Scientist: A methionine lies on the strand surface of this target, near a loop that carries a lysine. The protein is a cold-shock protein from Erythrobacteraceae, possibly just one domain of it, and the design facing it is an 89-residue helical minibinder.

Target sequence: MTHYGKIHSYDATKGAGMITPEKGGDALPFAKADLQQQAEVPKADQRYGYETKQGDGGKAHAINLQMEQGDSDSSSKQQS

Starting design: SNLLSYAKYARRLREIIADVAQLRRDIPEAEKNDARDEALMLLVALEHIRDESRADRRPVSPKLAREFARAIRDAKALIREINDRMDAN

Here is the predicted structure of the unmutated complex.
Amino acid sequence: MTHYGKIHSYDATKGAGMITPEKGGDALPFAKADLQQQAEVPKADQRYGYETKQGDGGKAHAINLQMEQGDSDSSSKQQS
Amino acid sequence: SNLLSYAKYARRLREIIADVAQLRRDIPEAEKNDARDEALMLLVALEHIRDESRADRRPVSPKLAREFARAIRDAKALIREINDRMDAN
Repeated sequence: MTHYGKIHSYDATKGAGMITPEKGGDALPFAKADLQQQAEVPKADQRYGYETKQGDGGKAHAINLQMEQGDSDSSSKQQS
Repeated sequence: SNLLSYAKYARRLREIIADVAQLRRDIPEAEKNDARDEALMLLVALEHIRDESRADRRPVSPKLAREFARAIRDAKALIREINDRMDAN
């Protein structure tokens, strides 16, 4: 099930950050390894789609994080 | 160059251990939701660095592996402690 949220914070040195669900609730931790675009550095307030997974310590983690702005889907060939 | 990649894991681990220790000292006065969020992020960071070190082609020393395991147990205990304090009011 895909959820959406905004990046609250990200620490590139630690390779971890927090994302705030747009529907409310507690912010969720995520790891760099769970970013779909690891070459991109998440910036605060960017909107990401994500899924949840039960983490160690009984708390959910965000996984499969993908930045909402993906325009490769309708890349330039469009019509035909 | 070979030794540099293991040195970076040890440095990153020690930074996070210091952050966990500081957070533990700050809990009595910290906003409890912020403290829990930080502890969760530090746990995820420890697990991420541990997994990076395991995927590296060079063997991680047994000492470093034990230090990661201890730090992860410590972070989990901190999260439990914060949760207990959130219930204690």

How does the binder sit at the outset?

Colleague: Its second helix lies across the target's strands, including that methionine, M18, while its first helix reaches the loop lysine, K14. All structures and binding outcomes here are model predictions, so experiments might find otherwise.

Scientist: The first round is M41N, in the binder's second helix. What happens?

Colleague: The design is predicted to bind far worse. M41 rests against target K14, A16, G17 and M18, and with asparagine there is no reliable bound arrangement. Alanine and glycine leave room that a long, flexible, nonpolar side chain can fill, which a short polar amide probably cannot do. The starting design remains the running best.

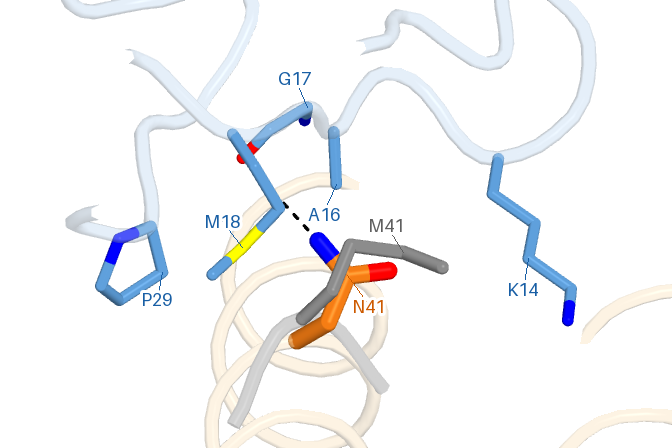
M41N is shown near target K14, A16, G17, M18 and P29, with the old side chain gray, the new one orange and target residues blue. The close-ups each come from a single predicted structure, whose polar contacts are dashed; a bond that most other predictions lack is treated as absent in the text.

Scientist: What about R12K+D19A in the first helix, together with E47D in the second?

Colleague: Computed binding goes down. Binder position 12 loses its hydrogen bond to the backbone of target T13, and position 19 loses its salt bridge to target K14, although binder E38 picks one up. D47 touches target D56, still acid beside acid. Any of these could contribute, and none of the substitutions is kept.

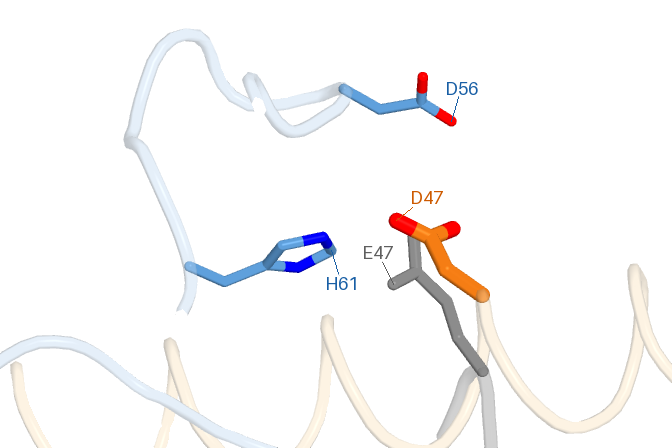
E47D is shown with target D56 and H61.

Scientist: And D19S+E31F+R36K, spread over the first two helices?

Colleague: The modelled interface deteriorates. Serine at 19 only grazes target K14 and has no charge to pair with it. Binder position 31 stays clear of the target, while K36 keeps the salt bridge to target D26 and is no longer close to the like charge of target K59. Losing D19 is common to this round and the previous one, which makes it a suspect, but neither isolates it. The running best stands.

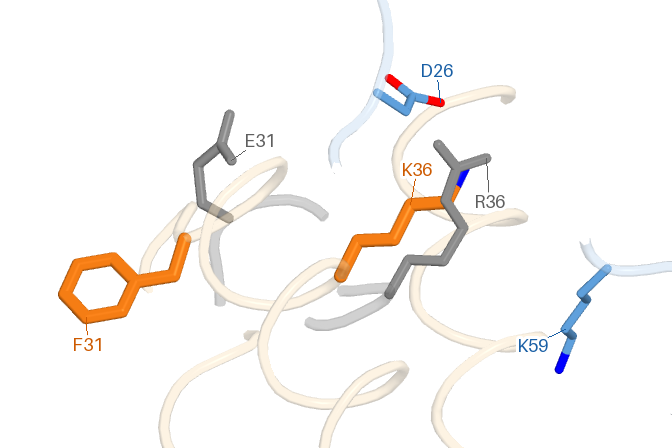
R36K and E31F are shown with target D26 and K59.

Scientist: Next comes A35S+L42I+E81K, in a loop, the second helix and the third helix respectively.

Colleague: This design is predicted to bind better and becomes the running best. Positions 35 and 81 make no lasting contact before or after, and I42 leans on target K14 as leucine did. The binder shifts, however. Its D19 gives up the salt bridge to K14, its own D26 takes over, and both D26 and L23 settle against that lysine. A lysine suits such company, with a nonpolar stem and a charged tip. The arrangement may explain the gain, but no single substitution can be credited.

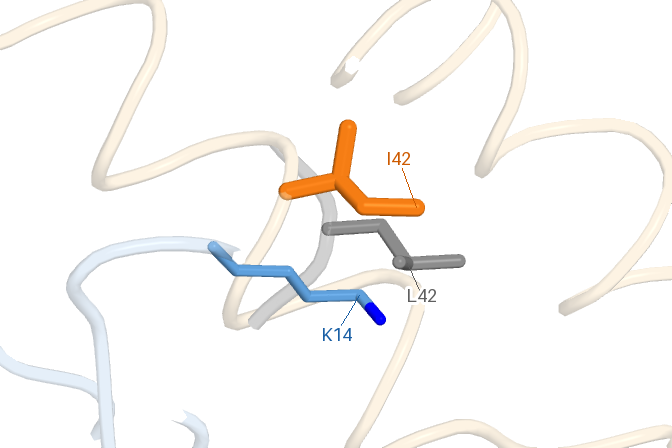
L42I is shown with target K14.

Scientist: What does E29K do, reversing a charge in the first helix?

Colleague: Computed binding is essentially unchanged. Neither side chain holds a contact with the target, so the charge seems to matter little here. E29 stays.

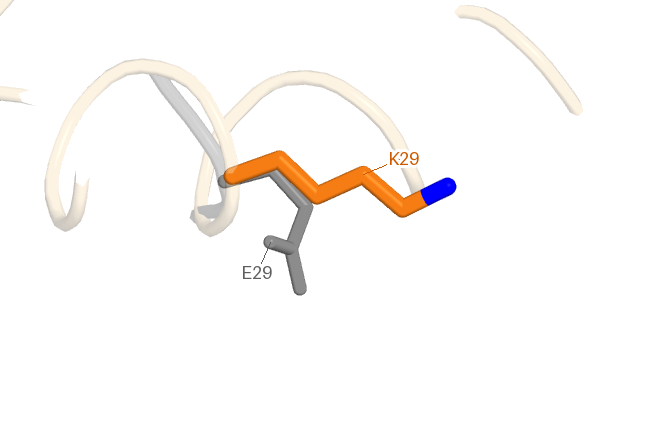
E29K is shown, with no target residue near enough to draw.

Scientist: And removing a charge from a binder loop, with D34N?

Colleague: The modelled interface is about as good as before. Asparagine has much the same shape as aspartate, and neither engages the target. It is not carried forward.

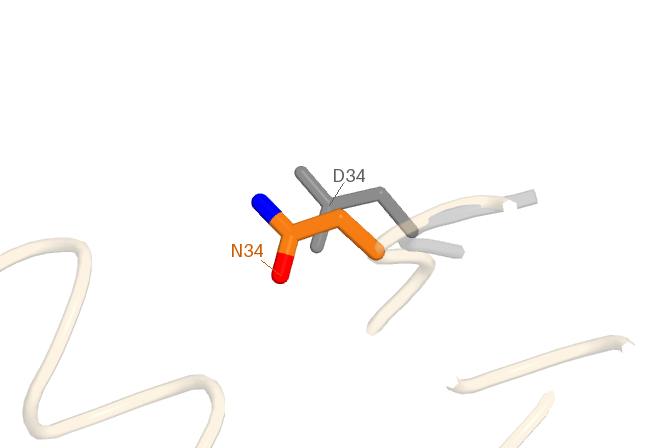
D34N is shown, with no target residue near enough to draw.

Scientist: How does D37S fare, early in the second helix?

Colleague: It is predicted to bind worse. Binder D37 sits against target M18, whereas the smaller serine hardly reaches it. Even a charged residue can supply useful surface contact, and losing it is a plausible cause. The running best keeps D37.

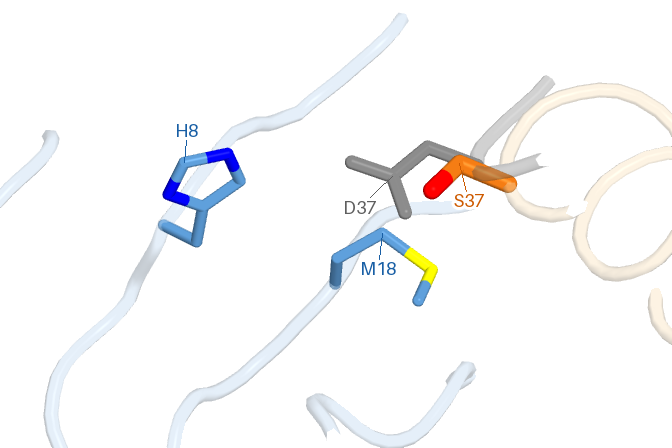
D37S is shown with target H8 and M18.

Scientist: Now R36K+E47D in the second helix, with P59K in a binder loop.

Colleague: Computed binding stays about level. This time K36 loses the salt bridge to target D26 and remains near the positive charge of target K59. D47 touches target D56 as the glutamate did, and binder position 59 stays out of contact. Binder Q22 also meets target T13. Either these effects are small or they offset one another, and the set is left behind.

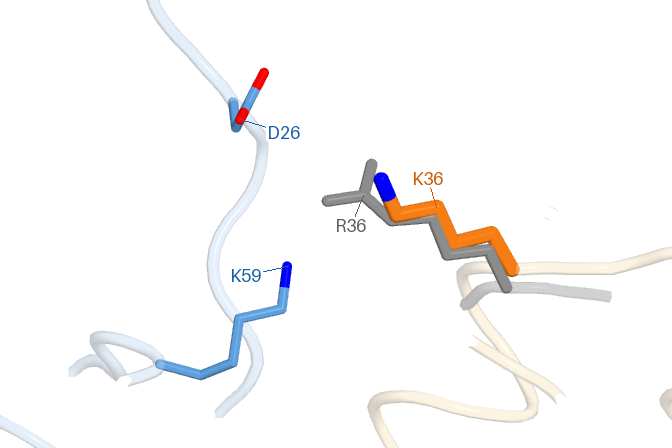
R36K is shown with target D26 and K59.

Scientist: What about D51Q, farther along the second helix?

Colleague: There is no real change in predicted binding. The aspartate has no regular partner, and the longer glutamine merely brushes target K53, apparently too lightly to matter. D51 is retained.

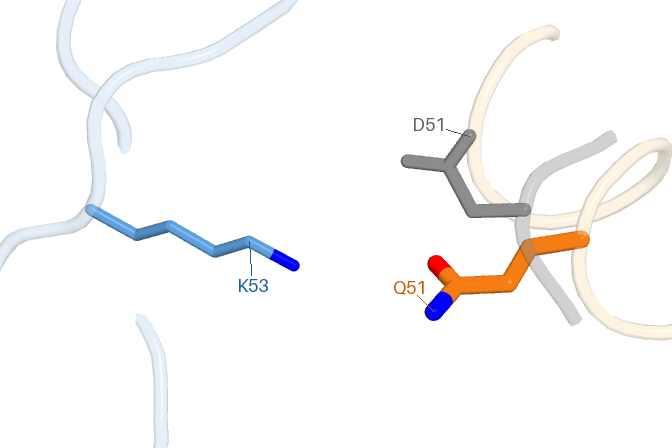
D51Q is shown with target K53.

Scientist: The next round puts a larger side chain in that helix, with A39M.

Colleague: The modelled interface improves, making this the running best. Neither alanine nor methionine contacts the target, so the effect looks indirect. The binder's third helix now engages target K59: N83 hydrogen-bonds to it, M86 lies against it and D87 forms a salt bridge. Meanwhile binder R36 loses both its bridge to target D26 and its unfavorable closeness to K59. The methionine may alter how the helices fit together, though that is an inference.

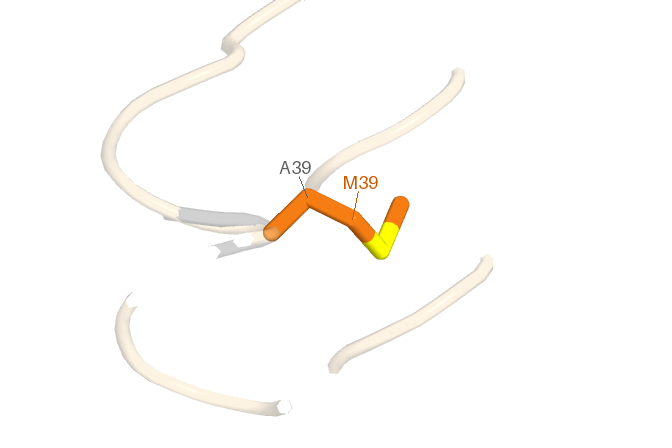
A39M is shown, with no target residue near enough to draw.

Scientist: Then L23I+E47R+D87S, one substitution in each helix?

Colleague: Computed binding goes down sharply. R47 looks attractive in isolation. Where glutamate only skims the target, arginine rests on G55 and H61, hydrogen-bonds to H61 and forms a salt bridge with D56. But I23 loses touch with target K14, S87 cannot keep the bridge to target K59, and binder N83 loses its hydrogen bond too. Loosening the hold on both lysines may outweigh the additions, although the arginine's own effect is unknown. All are discarded.

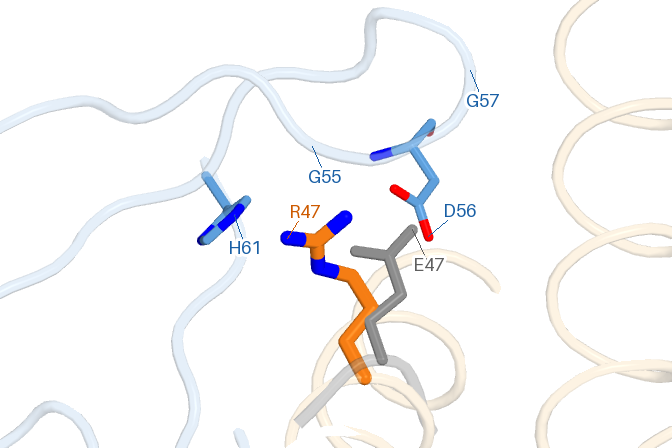
E47R is shown with target G55, D56, G57 and H61.

Scientist: Back at binder position 41, what does M41A give?

Colleague: A design predicted to bind much worse. In the running best, M41 covers target A16, G17 and M18, and with alanine the complex has no dependable pose. Alanine is nonpolar and favors helices, so this suggests that the site needs methionine's reach and bulk as well. M41 stays.

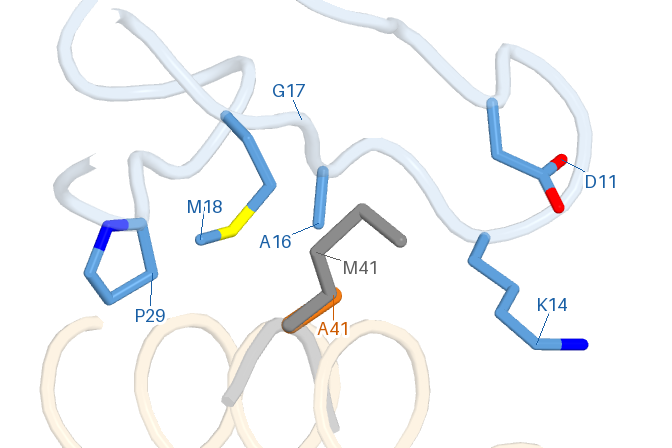
M41A is shown with target D11, K14, A16, G17, M18 and P29.

Scientist: E29K comes up again, now in the design carrying M39. What is the result?

Colleague: Once more, computed binding hardly moves. The position still has no partner on the target with either charge, and the running best is unchanged.

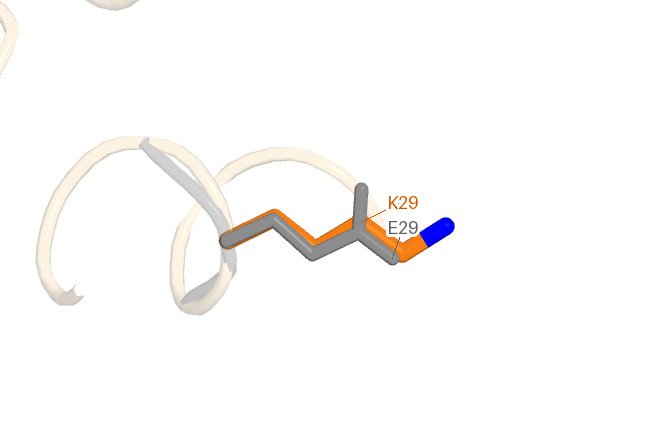
E29K is shown in the M39 design, with no target residue near enough to draw.

Scientist: What about three neighbors in the second helix, L40P+M41L+I42L?

Colleague: The modelled interface deteriorates badly. P40 still meets target M18 and P29, and L42 still meets target K14. L41 touches target K14, A16 and G17 but loses M18. New contacts, a hydrogen bond from binder D37 to target H8 and binder L43 against target K59, do not rescue it. Proline lacks the backbone hydrogen a helix needs, and branched leucine may fit less well than methionine. Either could be responsible, and the set is dropped.

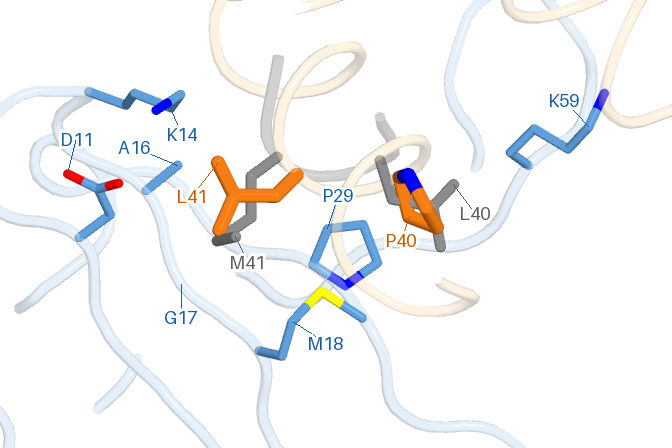
M41L and L40P are shown with target D11, K14, A16, G17, M18, P29 and K59.

Scientist: And N83D, in the third helix?

Colleague: It is predicted to bind about equally well. The hydrogen bond to target K59 becomes a salt bridge. Binder D87 already pairs with that lysine, so another acid may add little. N83 remains.

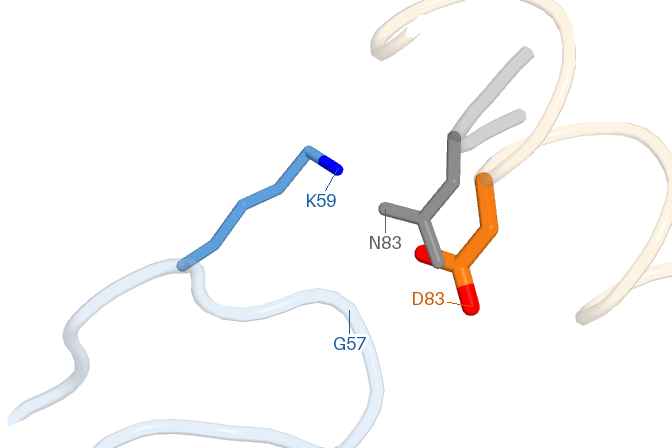
N83D is shown with target G57 and K59.

Scientist: How about M41L+E47Q+D51Y, all in the second helix?

Colleague: Computed binding goes down steeply. Beforehand, M41 covers target A16, G17 and M18, E47 skims target G55, D56 and H61, and D51 has no partner. Afterwards the pose is too uncertain to assign contacts. Every replacement of M41 so far accompanies a large predicted loss, which casts suspicion on leucine, but it never appears alone. The running best holds.

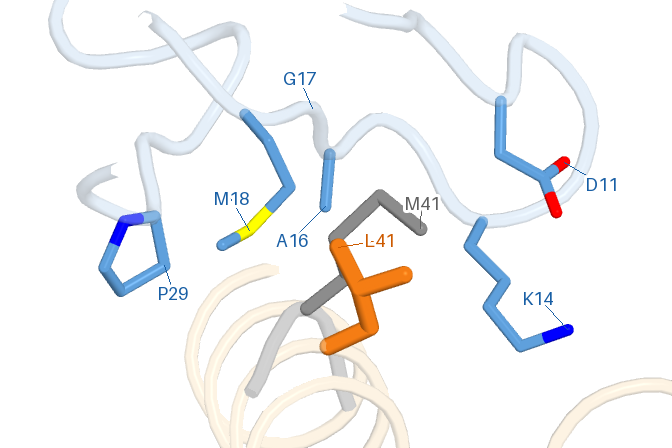
M41L is shown with target D11, K14, A16, G17, M18 and P29.

Scientist: What does I16S do, in the first helix?

Colleague: Computed binding goes up, and the substitution is kept. I16 touches target K14 in the starting design, but by now it has no stable contact, and neither does serine. The contacts do not explain this gain.

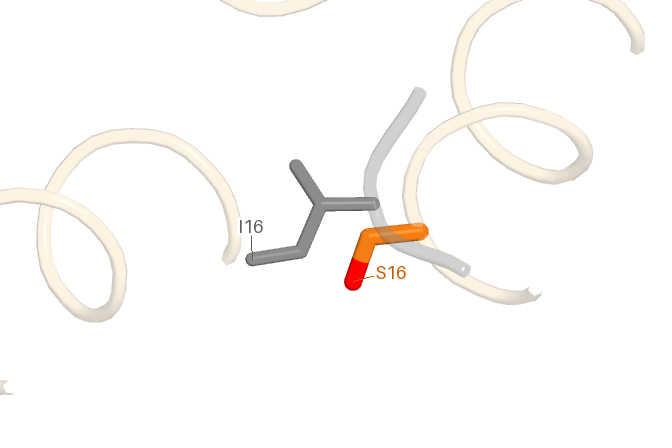
I16S is shown, with no target residue near enough to draw.

Scientist: Which design comes out best overall?

Colleague: That one, carrying I16S+A35S+A39M+L42I+E81K. It has a confidently modelled interface and is predicted to bind far better than the start.

Final design: SNLLSYAKYARRLRESIADVAQLRRDIPEAEKNDSRDEMLMILVALEHIRDESRADRRPVSPKLAREFARAIRDAKALIRKINDRMDAN

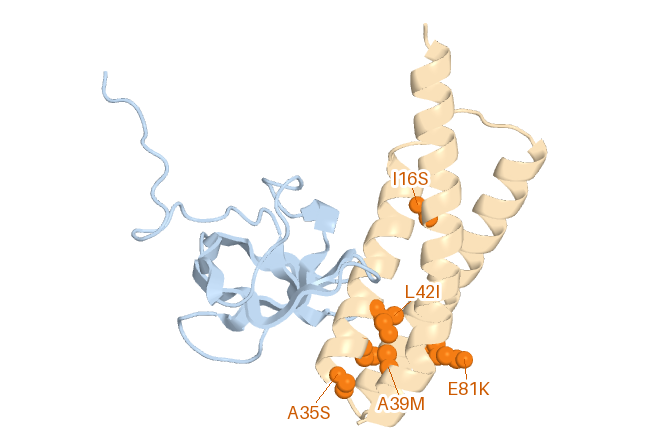
The whole final complex is shown with the target pale blue, the binder pale orange and the side chains that differ from the start as orange spheres.

Scientist: So what does this target want from a binder?

Colleague: The predictions favor an intact helix laying mostly nonpolar side chains across the strands. Binder M41 covers target A16, G17 and M18, with L40 against M18 and P29, and V44 against P29, F30, A31 and H61. At the edges, binder D37 adds contact with M18 and H48 meets target A33.

They also favor giving each flanking target lysine both nonpolar contact and an acid. K14 gets binder L23, I42 and D26, while K59 gets M86 and D87, plus a hydrogen bond from N83, where aspartate does about as well. Target D56 pairs with binder R50, and its backbone takes a hydrogen bond from E47 despite their like charges.

They argue against replacing M41 or shrinking D37 to serine and, less certainly, against proline in the central helix or stripping the lysines of their partners. Extra contacts alone do not ensure better predicted binding, and positions that make none still deserve attention, since methionine at 39 and serine at 16 are each favored without a direct hold on the target.